Interviewer: The target is an immunoglobulin V-set domain-containing protein from Sparus aurata.

Target sequence: LTALIHELFLPLGVGCEELSPDKNEESSLEDSTVTLSYTYSKQADSNDHFFWYQQYPGKPPEFLLYISGLNVTRPAESLKSDTKFSTKLSEEKRGVILQISSAAVTDSVVYYCAVSDFNSHDTENQIR

Starting minibinder: SDYIKEILSALRLGAKIASSPELRRAFRRAYREVRANPDRDNSIIIAALAALLSFVREHEEEFDDERLHVVVDILEDALERLERSQ

The two are predicted to dock like this:
Amino acid sequence: LTALIHELFLPLGVGCEELSPDKNEESSLEDSTVTLSYTYSKQADSNDHFFWYQQYPGKPPEFLLYISGLNVTRPAESLKSDTKFSTKLSEEKRGVILQISSAAVTDSVVYYCAVSDFNSHDTENQIR
Amino acid sequence: SDYIKEILSALRLGAKIASSPELRRAFRRAYREVRANPDRDNSIIIAALAALLSFVREHEEEFDDERLHVVVDILEDALERLERSQ
Repeated sequence: LTALIHELFLPLGVGCEELSPDKNEESSLEDSTVTLSYTYSKQADSNDHFFWYQQYPGKPPEFLLYISGLNVTRPAESLKSDTKFSTKLSEEKRGVILQISSAAVTDSVVYYCAVSDFNSHDTENQIR
Repeated sequence: SDYIKEILSALRLGAKIASSPELRRAFRRAYREVRANPDRDNSIIIAALAALLSFVREHEEEFDDERLHVVVDILEDALERLERSQ
């Protein structure tokens, strides 16, 4: 019964050509773990850098978490001791996943993932 | 092996997102030094990373992109691991 009293909705921001949300919005019960995901147009590799953001209405986006195509993760400075958010790649590295623990009403804001794809050709040519 | 890929990946990111020409040059120099080390001589890699991180730390208050802290954290972790394997 109590599990049904607060259904939370977490919108996902629009993506780009290479990275798109799996759903426009995810739903969750309060106190549960929420899983948000984006699908990447290719298999992520060492040239791919993903950044998760949270955006409250009327505020600029805030950086939450980084993950690379090599599965290296780092939180924003303000979240270094925080276990609320975690990120991982999908099994085939074709998706990027954000997990939000203990979902609360204050978590019902927009989330999106951005990719800094410095294409291996472009990056290698520029670093000569 | 994966270690070197992580270092090169982070150096590329730093070289692309750093707004200062001096910082971009520093990341690029370290990238070239690490990439050109085919025998995986840890002492050369350690020296390149230590020099880069010393320079970057002197300019940390000038960071205009919070993501640069991610790059620094990755490289510091890599340096610590390399130093322990000596």

Designer: All structures and binding outcomes here are computed predictions, and none has been measured.

Interviewer: What does the first step, D73R in the binder, do?

Designer: It scores below the starting design, which remains the template. Asp73, on helix 4, forms a salt bridge with the target's Lys80 while lying near its like-charged Glu77. Arginine reverses this, pairing with Glu77 but facing Lys80. The Lys80 pairing may be the more valuable one.

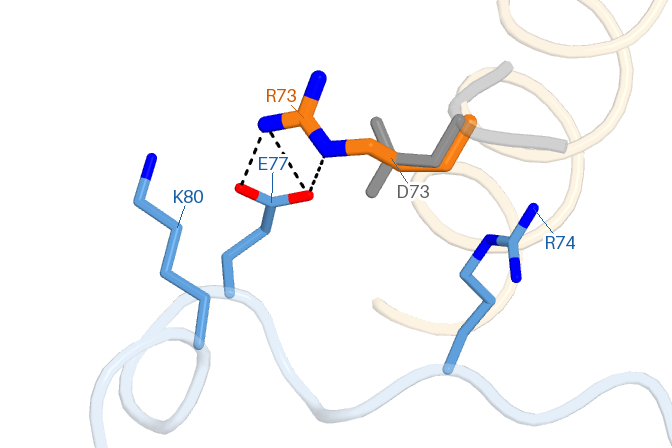
Close-up of D73R with target Arg74, Glu77 and Lys80, showing the old side chain in gray, the new one in orange and target residues in blue. Dashes in these pictures mark polar contacts in a single prediction; the text follows the consensus of the predictions, so the two can differ.

Interviewer: And R32K, on helix 2?

Designer: Predicted affinity is about the same, so the template stays. Arg32 lies against target Arg128 and hydrogen bonds to its backbone, whereas lysine rests on target Ile127. That hydrogen bond appears dispensable.

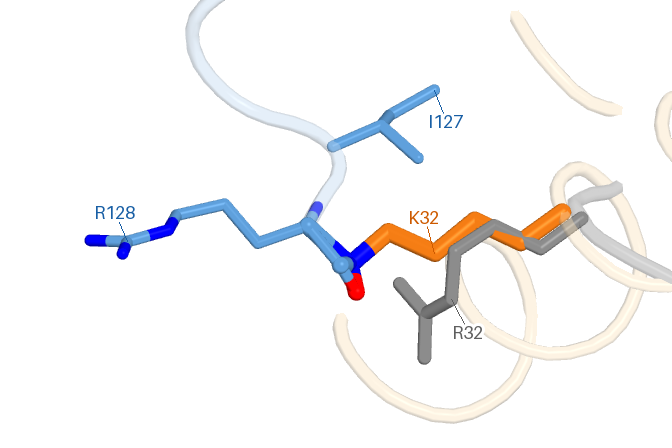
Close-up of R32K with target Ile127 and Arg128.

Interviewer: What happens with L13S, on helix 1?

Designer: Predicted affinity decreases sharply, and Leu13 stays. The leucine nestles against the target's His49, Phe51 and Phe118. With serine, the model cannot place the binder reliably. A small polar side chain probably leaves this aromatic patch uncovered.

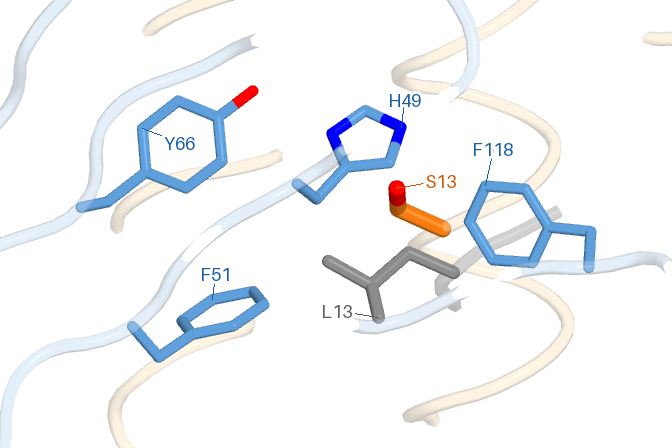
Close-up of L13S with target His49, Phe51, Tyr66 and Phe118.

Interviewer: How about R67D+D73H, both on helix 4?

Designer: The pair scores far below the template and is dropped. Originally, Arg67 lies against target Phe51 and Asp73 pairs with target Lys80. The variant has no dependable binding geometry. Aspartate lacks arginine's reach and histidine lacks the negative charge, but either or both could be responsible.

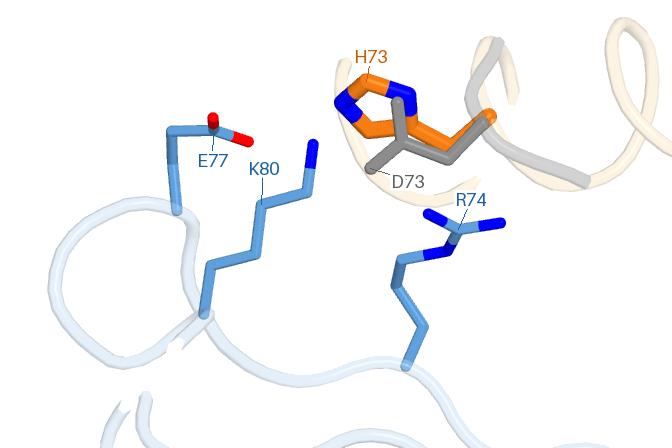
Close-up of D73H with target Arg74, Glu77 and Lys80.

Interviewer: What does L13I give?

Designer: It is far inferior by the score, so leucine remains. Isoleucine still meets target His49 and Phe118 but misses Phe51, while binder Arg32 gains a hydrogen bond to the backbone of target Ile127. Isoleucine branches closer to the backbone than leucine, so shape seems to matter here as well as hydrophobicity.

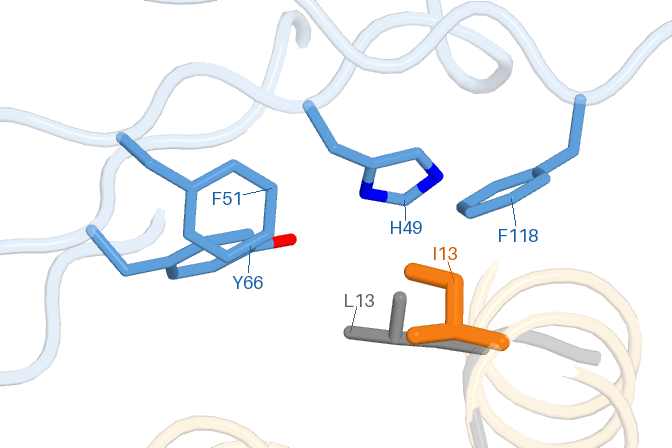
Close-up of L13I with target His49, Phe51, Tyr66 and Phe118.

Interviewer: Next is E6D+E66K, on helices 1 and 4.

Designer: This is expected to reduce affinity, and neither substitution is kept. Glu6 rests on target Val72, but the shorter aspartate only grazes Val72 and Leu70. Glu66 rests on target Phe63, which lysine merely brushes. Both contacts loosen, so I cannot assign the loss to one.

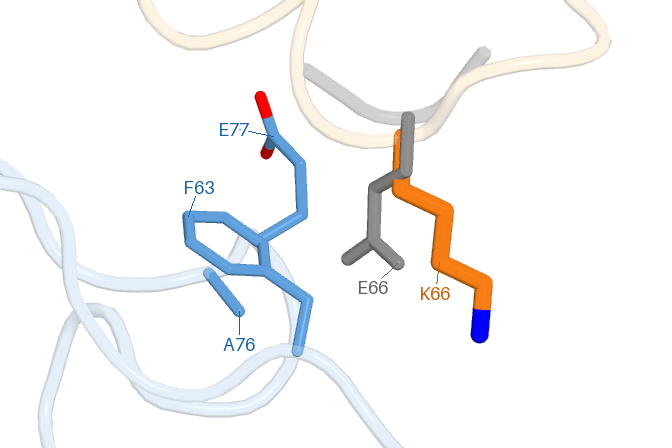
Close-up of E66K with target Phe63, Ala76 and Glu77.

Interviewer: And R32V?

Designer: It scores level with the template, which is unchanged. Valine gives up the contacts with target Arg128 and makes no lasting replacement, though binder Lys16 gains a hydrogen bond to the backbone of target Asp117. As with lysine, the result suggests position 32 contributes little.

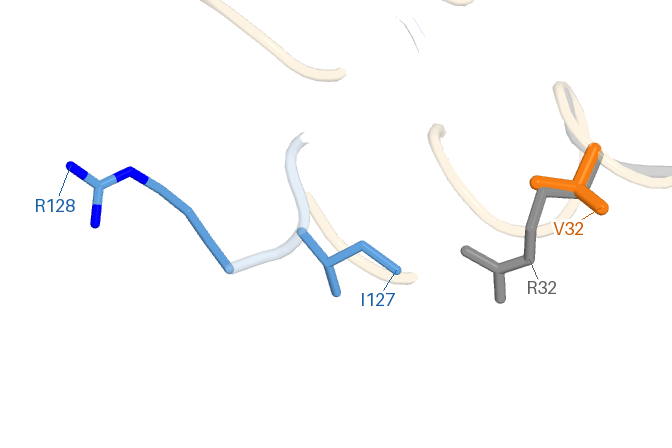
Close-up of R32V with target Ile127 and Arg128.

Interviewer: What about its neighbor, with Y31R?

Designer: Predicted affinity hardly moves, and Tyr31 stays. Its ring lies against target Ile127, while arginine finds no stable partner. Binder Leu13 also loses touch with target Phe118. The tolerance suggests that neither contact is essential by itself.

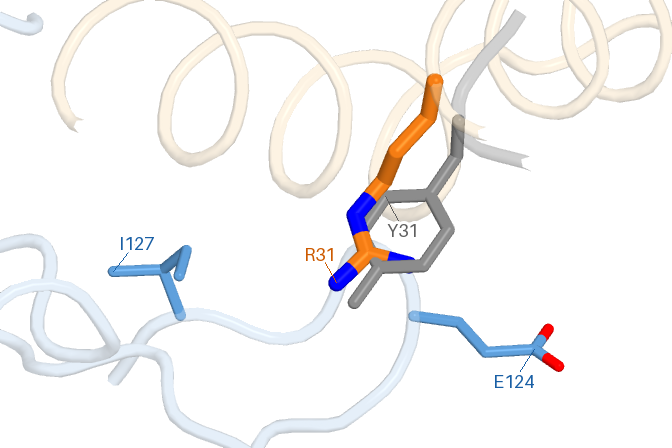
Close-up of Y31R with target Glu124 and Ile127.

Interviewer: How does L13N fare?

Designer: It is much less likely to bind, by the model, and is discarded. Leucine's contacts with target His49, Phe51 and Phe118 give way to an uncertain placement of the whole binder. Asparagine is near leucine in size, so its polar amide is probably what suits these rings poorly.

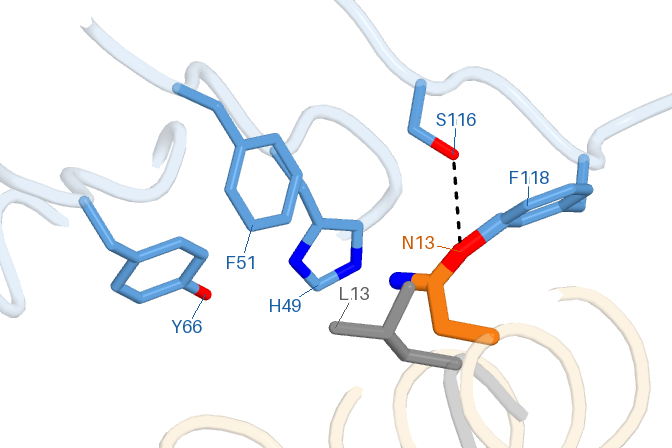
Close-up of L13N with target His49, Phe51, Tyr66, Ser116 and Phe118.

Interviewer: What comes of E6Y+R67Q?

Designer: Predicted affinity increases, and this becomes the template. Where Glu6 touched only target Val72, tyrosine spreads across Ser46, His49, Ser68, Leu70 and Val72 and hydrogen bonds to Tyr66. Gln67 keeps arginine's contact with target Phe51 and adds a hydrogen bond to Tyr53.

Elsewhere, binder His69 and Asp73 draw away from target Glu77, and binder Ile74 leaves target Val72. The broad aromatic contact is a plausible source of the gain, but this step cannot separate the substitutions.

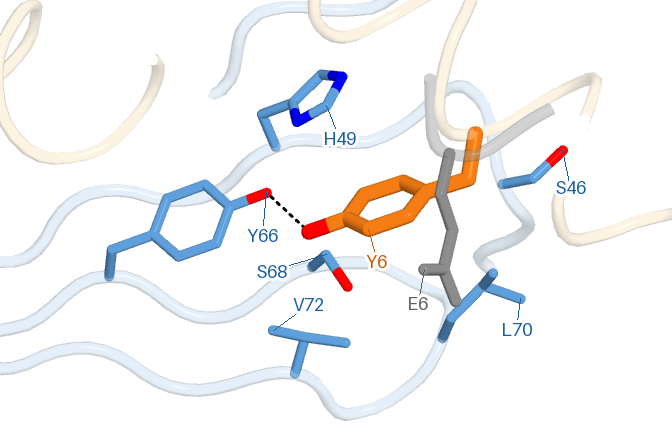
Close-up of E6Y, with the old binder laid onto the new pose, and target Ser46, His49, Tyr66, Ser68, Leu70 and Val72.

Interviewer: And Q67R on that template?

Designer: It is superior by the score and becomes the new template. Arginine keeps the contact with target Phe51 without the hydrogen bond to Tyr53, and binder His69 and Asp73 return beside target Glu77. Its long, positively charged side chain may suit the aromatic ring better than glutamine does. Only E6Y now differs from the start, which isolates tyrosine as the source of the overall gain.

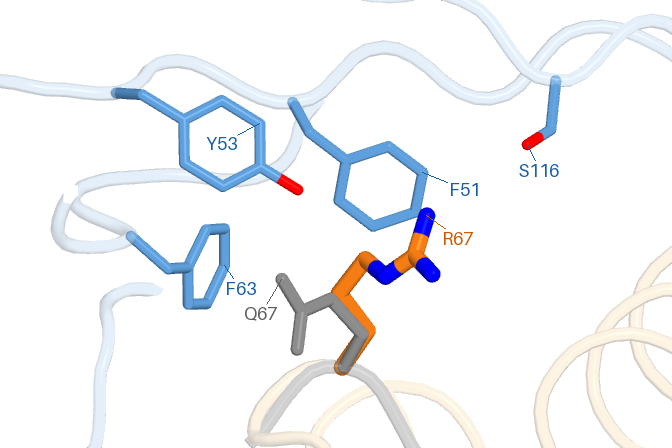
Close-up of Q67R with target Phe51, Tyr53, Phe63 and Ser116.

Interviewer: What does L13M+E66M do?

Designer: It scores below the template and is not carried forward. Met13 reaches target His49, Phe51 and Phe118 just as leucine does, but Met66 loses glutamate's hold on target Phe63. Binder Ser9, His69 and Val70 also lose contacts with the target's Ser46 backbone, Glu77 and Arg74, respectively. The cost could come from either methionine.

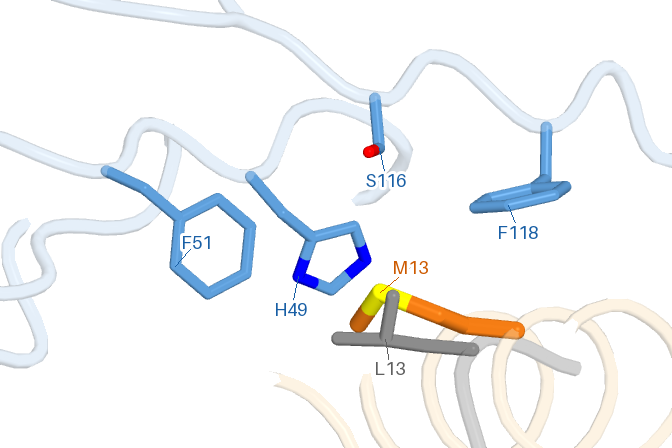
Close-up of L13M with target His49, Phe51, Ser116 and Phe118.

Interviewer: And R12E+D73Q?

Designer: The pair is expected to reduce affinity greatly, so the template holds. In it, Arg12 on helix 1 lies along target Phe118 and Ile127 and hydrogen bonds to the Phe118 backbone. Glutamate, which cannot donate that bond, retains only the touch on Phe118. Gln73 exchanges the salt bridge to target Lys80 for contact with Arg74 and a hydrogen bond to Glu77.

Binder Ser9 also shifts its hydrogen bond from the backbone of target Ser46 to that of Asn47, and binder His69 leaves Glu77. With both charges altered, neither substitution can be singled out.

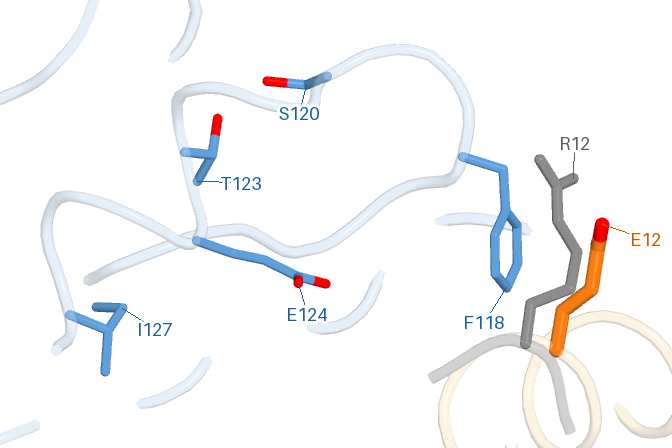
Close-up of R12E with target Phe118, Ser120, Thr123, Glu124 and Ile127.

Interviewer: How does L13I behave with Tyr6 present?

Designer: It is inferior by the score, though less severely than before, and Leu13 is retained. Isoleucine keeps target His49 but loses Phe51 and Phe118, and binder Asp73 loses its salt bridge to target Lys80. Isoleucine misses Phe51 in both backgrounds, which supports the idea of a shape mismatch.

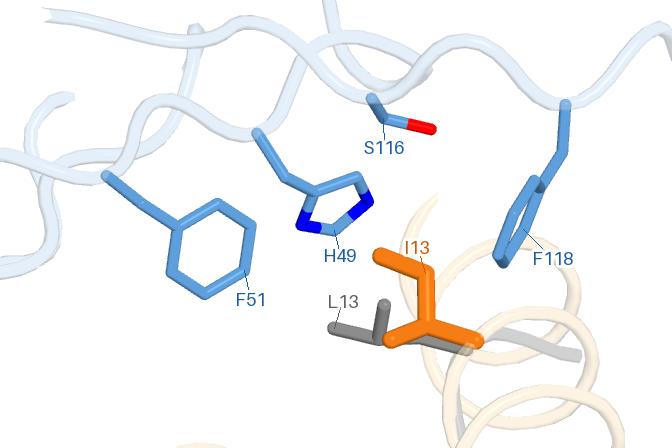
Close-up of L13I with target His49, Phe51, Ser116 and Phe118.

Interviewer: What about R12K?

Designer: It scores about even with the template, so Arg12 stays. Lysine still lies on target Phe118 but gives up the backbone hydrogen bond and the contact with Ile127, while binder Ser9 gains contact with target Asn47. A long, positive side chain may be enough here.

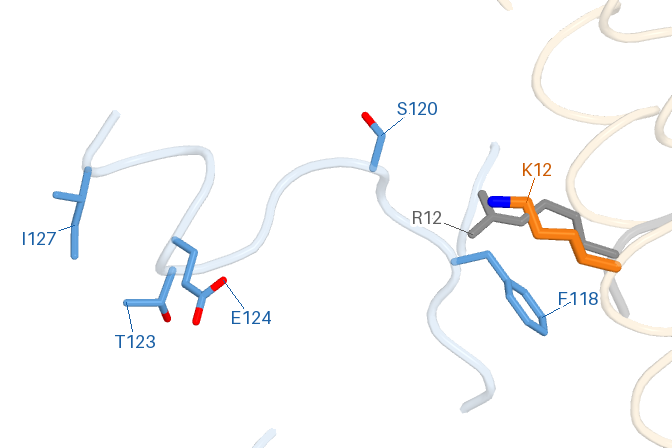
Close-up of R12K with target Phe118, Ser120, Thr123, Glu124 and Ile127.

Interviewer: And H69F, on helix 4?

Designer: Predicted affinity is essentially unchanged, and the template keeps His69. Either ring rests against target Glu77, so histidine's polar nitrogens do not seem necessary.

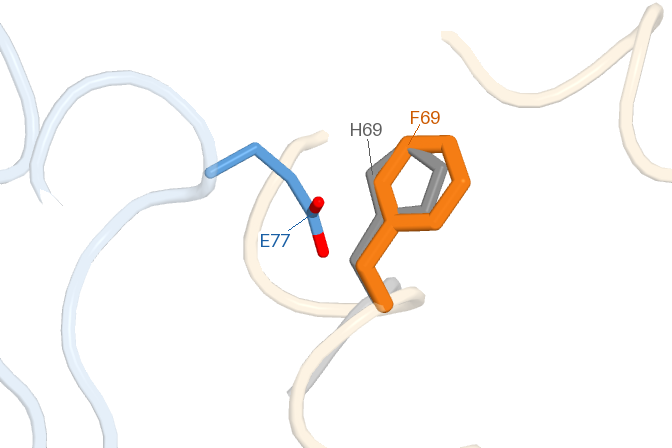
Close-up of H69F with target Glu77.

Interviewer: What happens with S9E+Y31F?

Designer: Predicted affinity decreases steeply, and the pair is dropped. In the template, Ser9 on helix 1 hydrogen bonds to target His49 and the Ser46 backbone, and Tyr31 touches target Ile127. The model finds no convincing arrangement for the variant. Since position 31 tolerated arginine earlier, I suspect glutamate crowds the serine's site, but neither substitution appears alone.

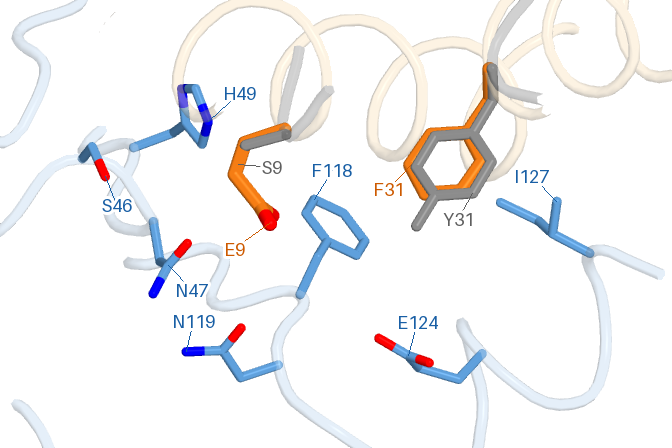
Close-up of S9E+Y31F with target Ser46, Asn47, His49, Phe118, Asn119, Glu124 and Ile127.

Interviewer: Which design is best overall?

Designer: The template left by Q67R, whose only net substitution is E6Y. It scores far above the start, and its predicted interface is confident.

Final sequence: SDYIKYILSALRLGAKIASSPELRRAFRRAYREVRANPDRDNSIIIAALAALLSFVREHEEEFDDERLHVVVDILEDALERLERSQ

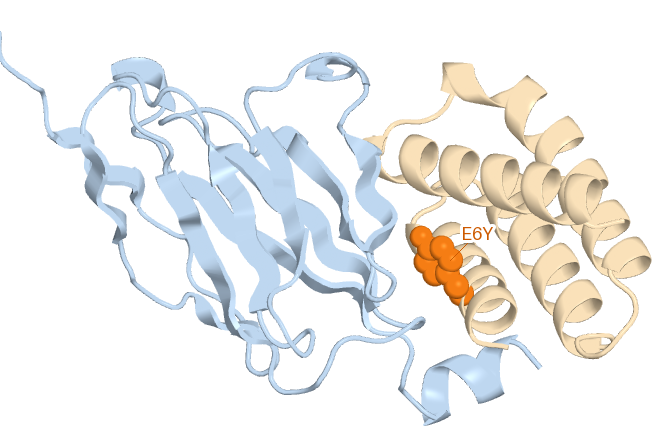
The whole final complex, with the target in pale blue, the binder in pale orange and the side chain that differs from the start as orange spheres.

Interviewer: What does this target want from a binder?

Designer: The predictions favor an interface carried by helices 1 and 4. On helix 1, they favor tyrosine at position 6, covering the target surface from Ser46 to Val72 and bonding to Tyr66, and leucine at 13 against His49, Phe51 and Phe118. Position 12 takes arginine or lysine, and a small hydrogen-bonding serine is the safer choice at 9.

On helix 4, they favor arginine over glutamine at 67, beside target Phe51, and aspartate over arginine at 73, beside target Lys80. Glu66 is worth keeping against target Phe63, although it only changed in pairs. Binder Val70 and Ile74 cover target Tyr66, and Asp77 pairs with target Arg74, but these were never varied. Positions 31, 32 and 69 look more permissive.

The clearest things to avoid are polar residues or isoleucine at 13 and a charge reversal at 73. New acidic residues at 9, 12 or 67 also warrant caution, though each scored poorly only alongside another substitution.